Designing a minibinder for an AsnC family transcriptional regulator

The target is an AsnC family transcriptional regulator from the TACK group, possibly a single domain of it: MANRGELRVMENLDEVDLKILRALQEDARTPFSRIASSIGVSEATVHLRVQKLKRLGVIKGFRAVIDPGKVGKSLTAIVLLRADPTKFRDAVRQIASIDDVYEVYDVTGEYYAVLKIRASNRESLAKIIDRIGEIEGVTSTQTMVVLRTIKEEDRLKF

Starting binder: SPYLRLFRRLLREEGIENEGALEAFDELIDVLLNNPDPTQEEIEEGMDRVIDEIYADPANAEKAFRIFEEVFEPVFAEFKRRQAQ

Predicted structure:
């Protein structure tokens, strides 16, 4: 048991890591050679740090940012969910499998979950809401259709 | 190649035996030094294969990052030197 008292060094993000993350949030297609030049490290270092950040789950992936309305997902709705507490876990698992439900949050307060739906039209939205309401354990839903998005920022400030 | 010999030595010093990692690194050397215009994706995939081979054994996590720093730096320095010509 020689190593039981050793503390594993917790991996923390250092200033190089943070600078890489900032650069990638502005443009994920920025060449690593340019990032390296701008922050004063070798290109090998940038490659290694990005791999580390991906392995640790700090970088979850790279995706194009898409306007949902321009690909036919013109309606956004927020749904507040109430459920039987004994069935809630199975209910949200089923809800999370629905293609046009994009966010599911287990929240505190009066409601058990908050959902975000993106649908192509009123009829498809109604079908999704009906399907959710028919799931065993779901006792009520309250649907709020988003009229306008004022701010939706996915870049983190740090 | 001097880069592959370095990697083998560093792995041996830490008690890591992984021929898959050595093979993956040899492929990365080809991508960096024997391809006139590798894409960043090709470089990343090549590095990921080397790193993933070693990290397939989680016991290697503490010691492997230092090895990667030592082994990748010289080959990237040569790659950058060739790019500047």
């Amino acid at each position: 048991m020689a190593n039981r008292g050793e503390l594993r060094v917790m991996e923390n993000l250092d200033e190089v890591d943070l600078k890489i993350l900032r650069a990638l949030q502005e443009d994920a297609r920025t060449p690593f050679s340019r990032i390296a030049s701008s922050i004063g490290v070798s290109e090998a270092t940038v490659h290694l740090r990005v791999q580390k950040l991906k392995r640790l789950g700090v970088i979850k992936g790279f995706r194009a940012v898409i306007d949902p309305g321009k690909v036919g997902k013109s309606l956004t709705a927020i749904v507040l969910l109430r459920a039987d507490p004994t069935k809630f876990r199975d209910a949200v698992r089923q809800i999370a499998s629905i293609d046009d439900v994009y966010e599911v949050y287990d929240v505190t307060g009066e409601y058990y979950a908050v959902l975000k739906i993106r649908a192509s039209n009123r009829e498809s939205l109604a079908k999704i809401i009906d399907r959710i309401g028919e799931i065993e354990g779901v006792t009520s839903t309250q649907t709020m259709v988003v009229l306008r998005t004022i701010k939706e920022e996915d870049r983190l400030k740090f | 190649s001097p880069y592959l010999r370095l990697f083998r030595r560093l792995l041996r010093e830490e008690g890591i035996e992984n021929e898959g990692a050595l093979e993956a690194f040899d492929e990365l050397i080809d991508v960096l030094l024997n391809n006139p215009d590798p894409t960043q994706e090709e470089i990343e995939e090549g590095m990921d294969r080397v790193i993933d081979e070693i990290y397939a054994d989680p016991a290697n996590a503490e010691k492997a990052f230092r090895i990667f720093e030592e082994v990748f730096e010289p080959v990237f320095a040569e790659f950058k030197r060739r790019q500047a010509q």

All structures and binding effects here are computed predictions, not experimental findings.

1. If I introduce Glu69Arg into the starting binder, does predicted binding go down? No, it holds about steady. Glu69, in the binder's fourth helix, rests against target Leu48. The arginine variant cannot be placed on the target with confidence, so its contacts are unknown and cannot explain the tie. The starting design remains the parent, the best design so far, on which the next variant is built.

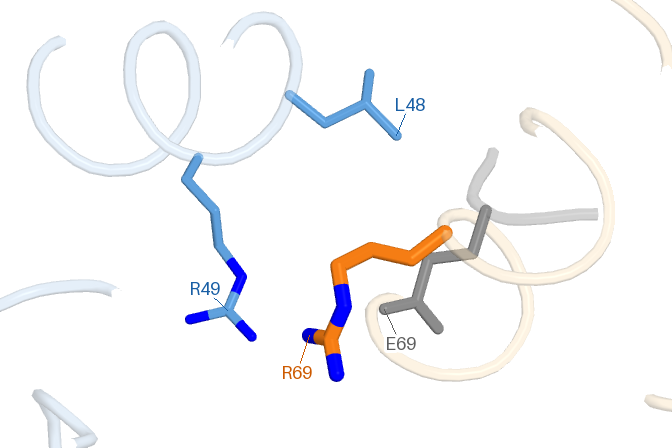
Glu69Arg near target Leu48 and Arg49, with the old side chain in gray, the new one in orange and target residues in blue. Dashes in these pictures mark polar contacts in a single prediction; the text counts only contacts that most of the models share.

2. A quick check on Gln40Ser/Glu73Gln: gain, loss or wash? A predicted loss. In the parent, Gln40 of helix 3 lies against target Pro31 and Phe32 and hydrogen-bonds to the Phe32 backbone, while Glu73 of helix 4 hydrogen-bonds to Ser42 in a target loop. The variant has no reliable docked position. Serine may be too short to replace glutamine, and a neutral amide may accept the Ser42 bond less well than a carboxylate, but neither edit can be blamed individually. Both are dropped.

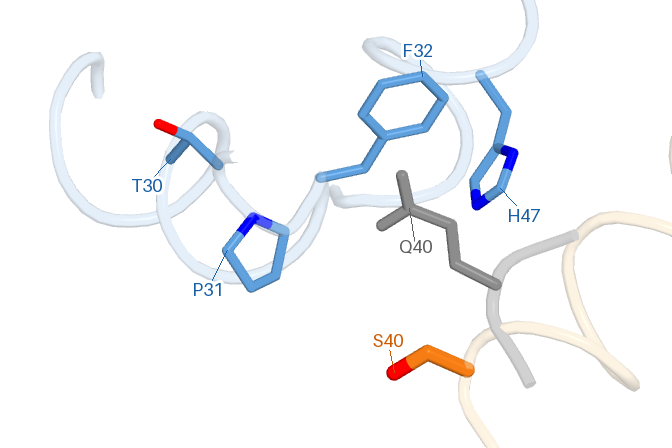
Gln40Ser with target Thr30, Pro31, Phe32 and His47.

3. Is there any binding benefit from Ile43Met? None; it is a predicted liability. Ile43, in binder helix 3, sits against target His47, whereas the methionine variant's placement is uncertain. Both side chains are hydrophobic, so a compact, branched shape may suit this spot better than a long, flexible one. The parent keeps Ile43.

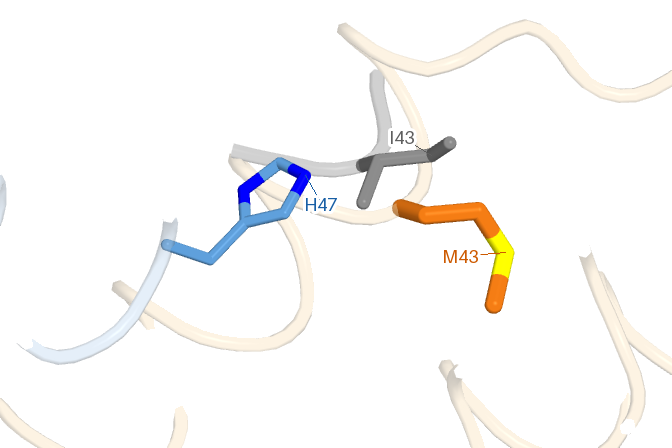
Ile43Met beside target His47, with the variant laid onto the parent's pose.

4. Is Glu62Lys worth making? Probably, yes: a gain in binding is predicted. Neither glutamate nor lysine at this helix 4 position keeps a steady contact with the target, so the contacts do not explain the result. The charge reversal may act indirectly, perhaps through the binder's own fold. This variant becomes the parent.

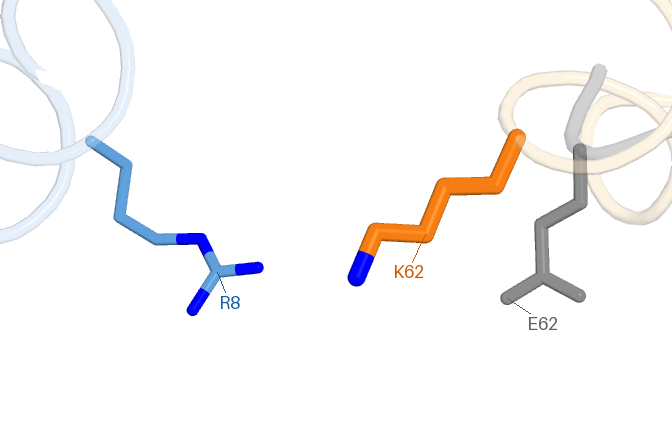
Glu62Lys shown with target Arg8.

5. How would Glu69Arg change engagement with the target now that Lys62 is present? It greatly weakens predicted engagement. Glu69 again lies against target Leu48, and again the arginine variant has no dependable pose. Placing a positive charge near target Arg49 could be unfavorable, but the same edit made little difference in the starting design. Any such penalty therefore seems to depend on the parent, for reasons the contacts do not reveal. Glu69 stays.

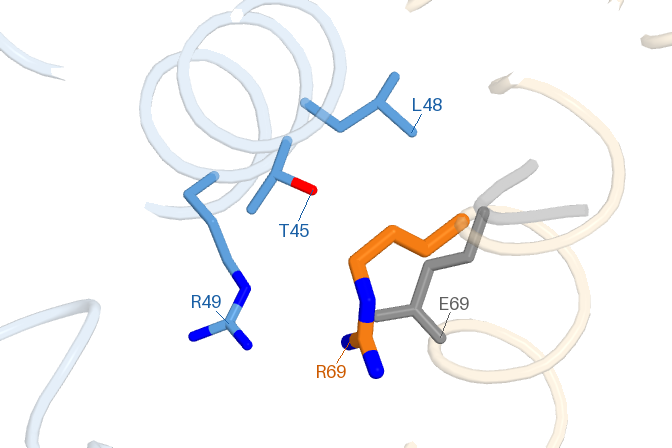
Glu69Arg with target Thr45, Leu48 and Arg49.

6. Is Lys62Asp an upgrade? No, it is a large predicted downgrade. Binder Lys62 has no steady target contact to lose, yet the aspartate variant cannot be docked with confidence. Lysine has now outperformed both acidic residues here, which suggests that negative charge is unwelcome at this position. Aspartate's poor fit to helices may add to the cost. Lys62 is retained.

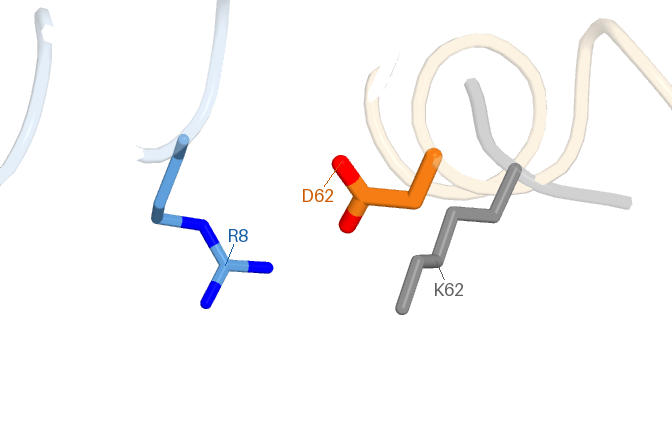
Lys62Asp shown with target Arg8, with the variant laid onto the parent's pose.

7. If I introduce Asp48Met, does predicted binding go down? Yes, it drops. Asp48, in binder helix 3, hydrogen-bonds to target Gln51, which methionine only grazes. The edit puts an uncharged, greasy side chain against a polar part of the target's helix, where an acidic group is probably a better match. The parent keeps Asp48.

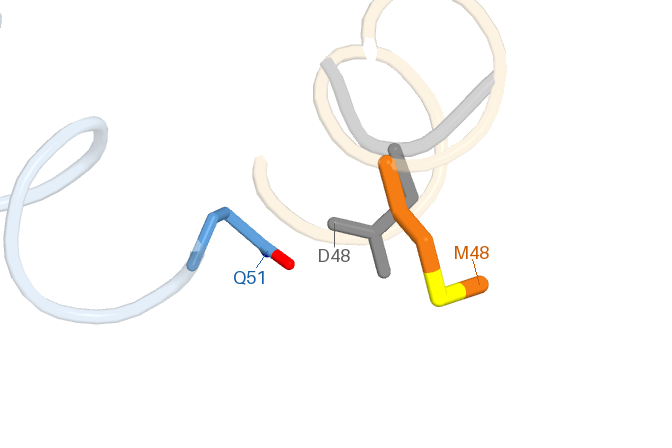
Asp48Met beside target Gln51.

8. Does Phe68Ser come out as a gain, a loss or a wash? A large predicted loss. The ring of Phe68, in binder helix 4, presses against target Leu48, and with serine the binder has no well-defined position on the target. A small hydroxyl side chain cannot cover a leucine as an aromatic ring does, so lost hydrophobic packing is the likely cause. The binder's own core might suffer too. Phe68 stays.

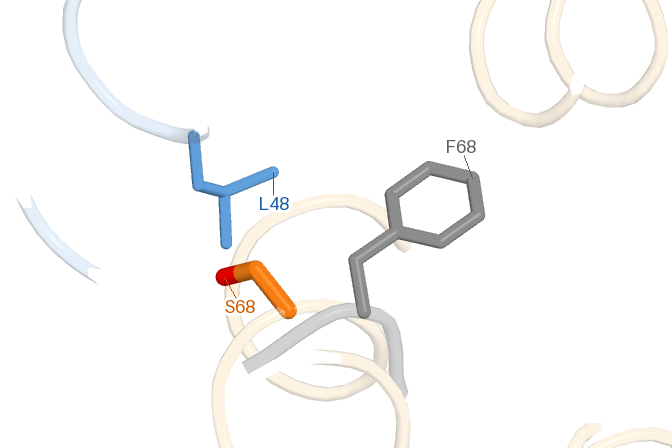
Phe68Ser beside target Leu48, with the variant laid onto the parent's pose.

9. Does binding benefit from Gln40Leu/Phe76Met? No, the pair is predicted to be a severe liability. In the parent, Gln40 touches target Phe32 and hydrogen-bonds to its backbone, while Phe76 of helix 4 lies against target Ala44 and His47. The variant's pose is unresolved. Leucine's side chain cannot hydrogen-bond, and methionine lacks a flat ring, so either edit or both could be responsible. Neither is kept.

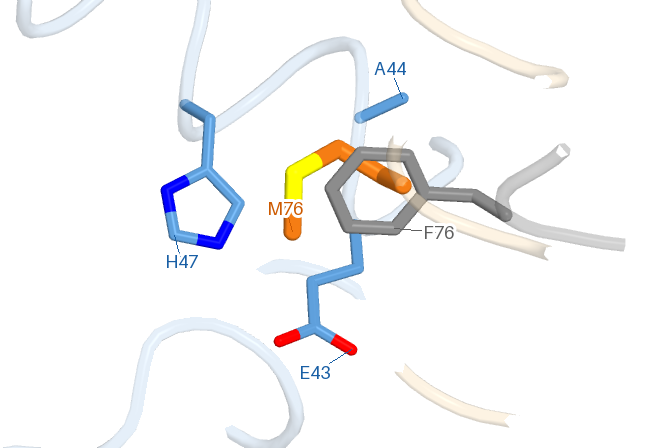
Phe76Met with target Glu43, Ala44 and His47.

10. What about Gln40Asp on its own: is it worth it? Probably not; binding is predicted to fall sharply. The parent's Gln40 packs and hydrogen-bonds at target Phe32, but no trustworthy pose emerges with aspartate. Like serine and leucine, aspartate lacks glutamine's combination of reach and an amide group, which may matter in this parent. It also adds a negative charge in the vicinity of target Glu43. Gln40 is retained.

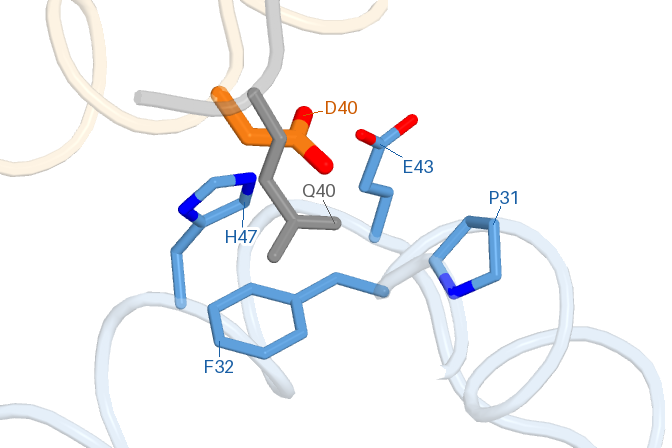
Gln40Asp with target Pro31, Phe32, Glu43 and His47.

11. How would Phe76Tyr change the binder's engagement with the target? It greatly strengthens predicted engagement. Tyrosine keeps phenylalanine's packing against target Ala44 and His47, extends it to Glu43, and hydrogen-bonds to both Glu43 and His47. The gain probably comes from keeping the ring while adding a hydroxyl that can both donate and accept a hydrogen bond.

Contacts along binder helix 3 shift as well. Glu44 and Met47 now touch target Gln51, and Asp48 reaches target Arg55. Meanwhile Gln40 loses its hold on target Phe32, and Ile43 leaves target His47, so those contacts appear dispensable in the new arrangement. This variant becomes the parent.

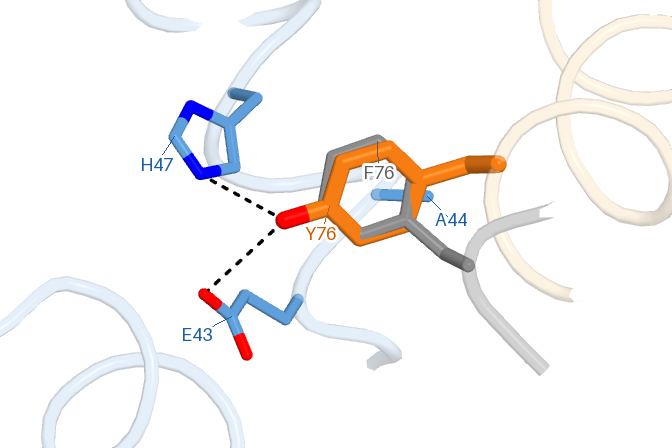
Phe76Tyr with target Glu43, Ala44 and His47.

12. Is Tyr55His an upgrade? No, it is more of a sidegrade in the predictions. Tyr55, in binder helix 3, lies against target Lys52 and Leu56. The smaller histidine ring keeps only the Leu56 contact, which suggests that this position's contact with Lys52 adds little. The parent keeps Tyr55.

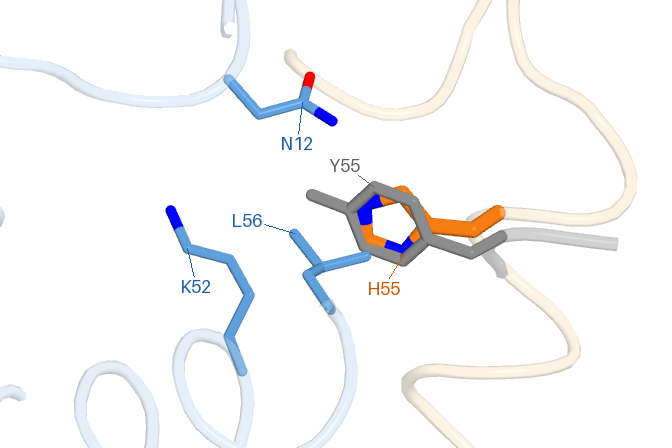
Tyr55His with target Asn12, Lys52 and Leu56.

13. If I introduce Glu44Asp, does predicted binding go down? No, it stays about level. Glu44, in binder helix 3, touches target Gln51, and aspartate does the same despite being one carbon shorter. With charge and contact preserved, the extra length seems unimportant. The parent is unchanged.

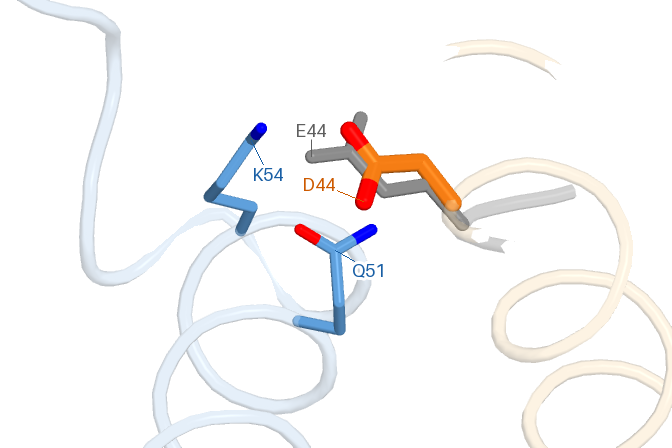
Glu44Asp with target Gln51 and Lys54.

14. And Glu44Ala: gain, loss or wash? A predicted wash. Alanine removes the charge and only brushes target Gln51, where glutamate packs against it. Together with the aspartate result, this suggests that binder position 44 contributes little even though it lies at the interface. Glu44 stays.

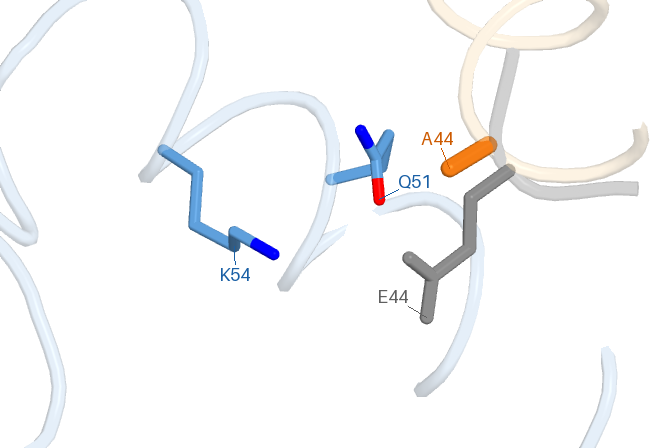
Glu44Ala with target Gln51 and Lys54.

15. Is there any binding benefit from Asp48Glu? No benefit and no harm are predicted. Binder Asp48 hydrogen-bonds to target Gln51 and lies against Arg55, while glutamate keeps only a glancing contact with Gln51. Methionine also lost the hydrogen bond but fared worse, so negative charge near Arg55 may matter more than that particular bond. The inference is tentative because the two edits had different parents. Asp48 is retained.

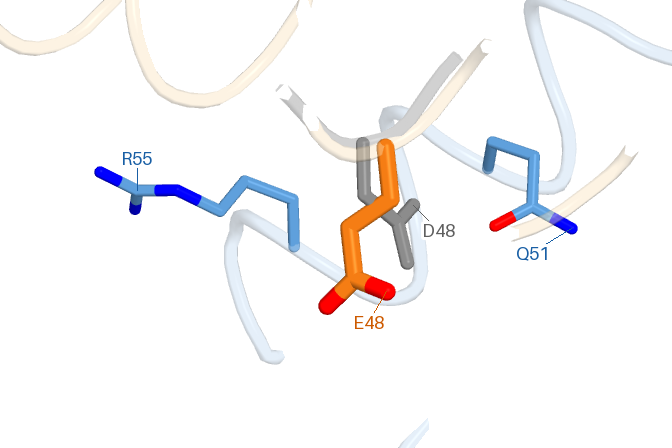
Asp48Glu with target Gln51 and Arg55.

16. Is Leu6Glu/Arg66Glu worth making? Probably, yes: binding is predicted to improve. Position 6, in binder helix 1, has no steady target contact before or after. Arg66, in helix 4, forms a salt bridge with target Asp14 but also sits close to the like charge of target Arg49. Glu66 makes no steady contact, so both the attraction and the repulsion disappear. Relief of the repulsion may outweigh the lost bridge, although neither edit is tested alone and the credit cannot be assigned. Both are carried forward.

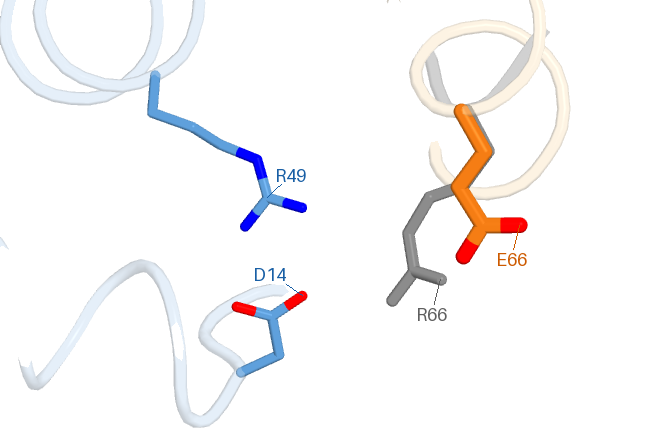
Arg66Glu with target Asp14 and Arg49.

The best design overall carries Leu6Glu/Glu62Lys/Arg66Glu/Phe76Tyr. It is predicted to bind far better than the starting design, and its interface is modelled with confidence.

Final binder: SPYLREFRRLLREEGIENEGALEAFDELIDVLLNNPDPTQEEIEEGMDRVIDEIYADPANAKKAFEIFEEVFEPVYAEFKRRQAQ

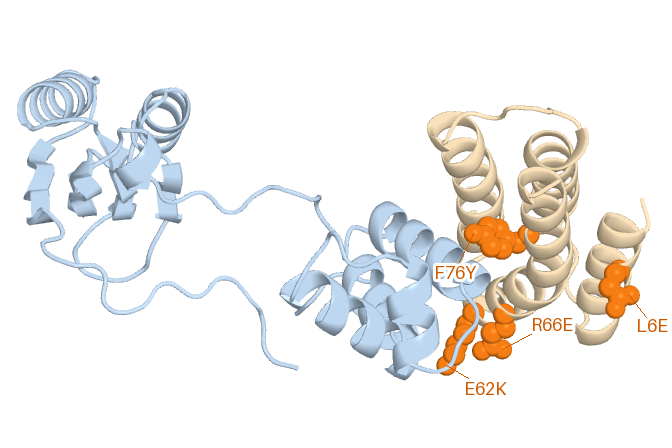
The whole final complex, with the target in pale blue, the binder in pale orange and side chains that differ from the start as orange spheres.

The predictions favor a binder that lays helices 3 and 4 along the target's helical stretch from Glu43 to Leu56. At the center, target Leu48 is covered by the binder's Met47, Phe65, Phe68 and Phe72, with Ile51 packing nearby against target Gln51, Lys52 and Arg55. Large hydrophobic side chains suit this patch, although only Phe68 is tested directly. At one end, binder position 76 favors tyrosine, whose ring and hydroxyl engage target Glu43, Ala44 and His47. Beside it, binder Glu73 hydrogen-bonds to target Ser42.

Around this core, the predictions favor acidic side chains facing the target's arginines. In the final model, binder Asp48 and Asp52 form salt bridges with target Arg55, and binder Glu69 forms one with target Arg49. Lysine is preferred at binder position 62 despite making no steady contact. Position 44 tolerates aspartate or alanine, position 48 glutamate, and position 55 histidine.

The predictions argue against a small polar residue at binder position 68, methionine at 48, an acid at 62, and arginine at 69 or possibly 66. Replacing Gln40 with aspartate or Ile43 with methionine is also unfavorable, though both results come from parents without Tyr76, where those positions still touch the target.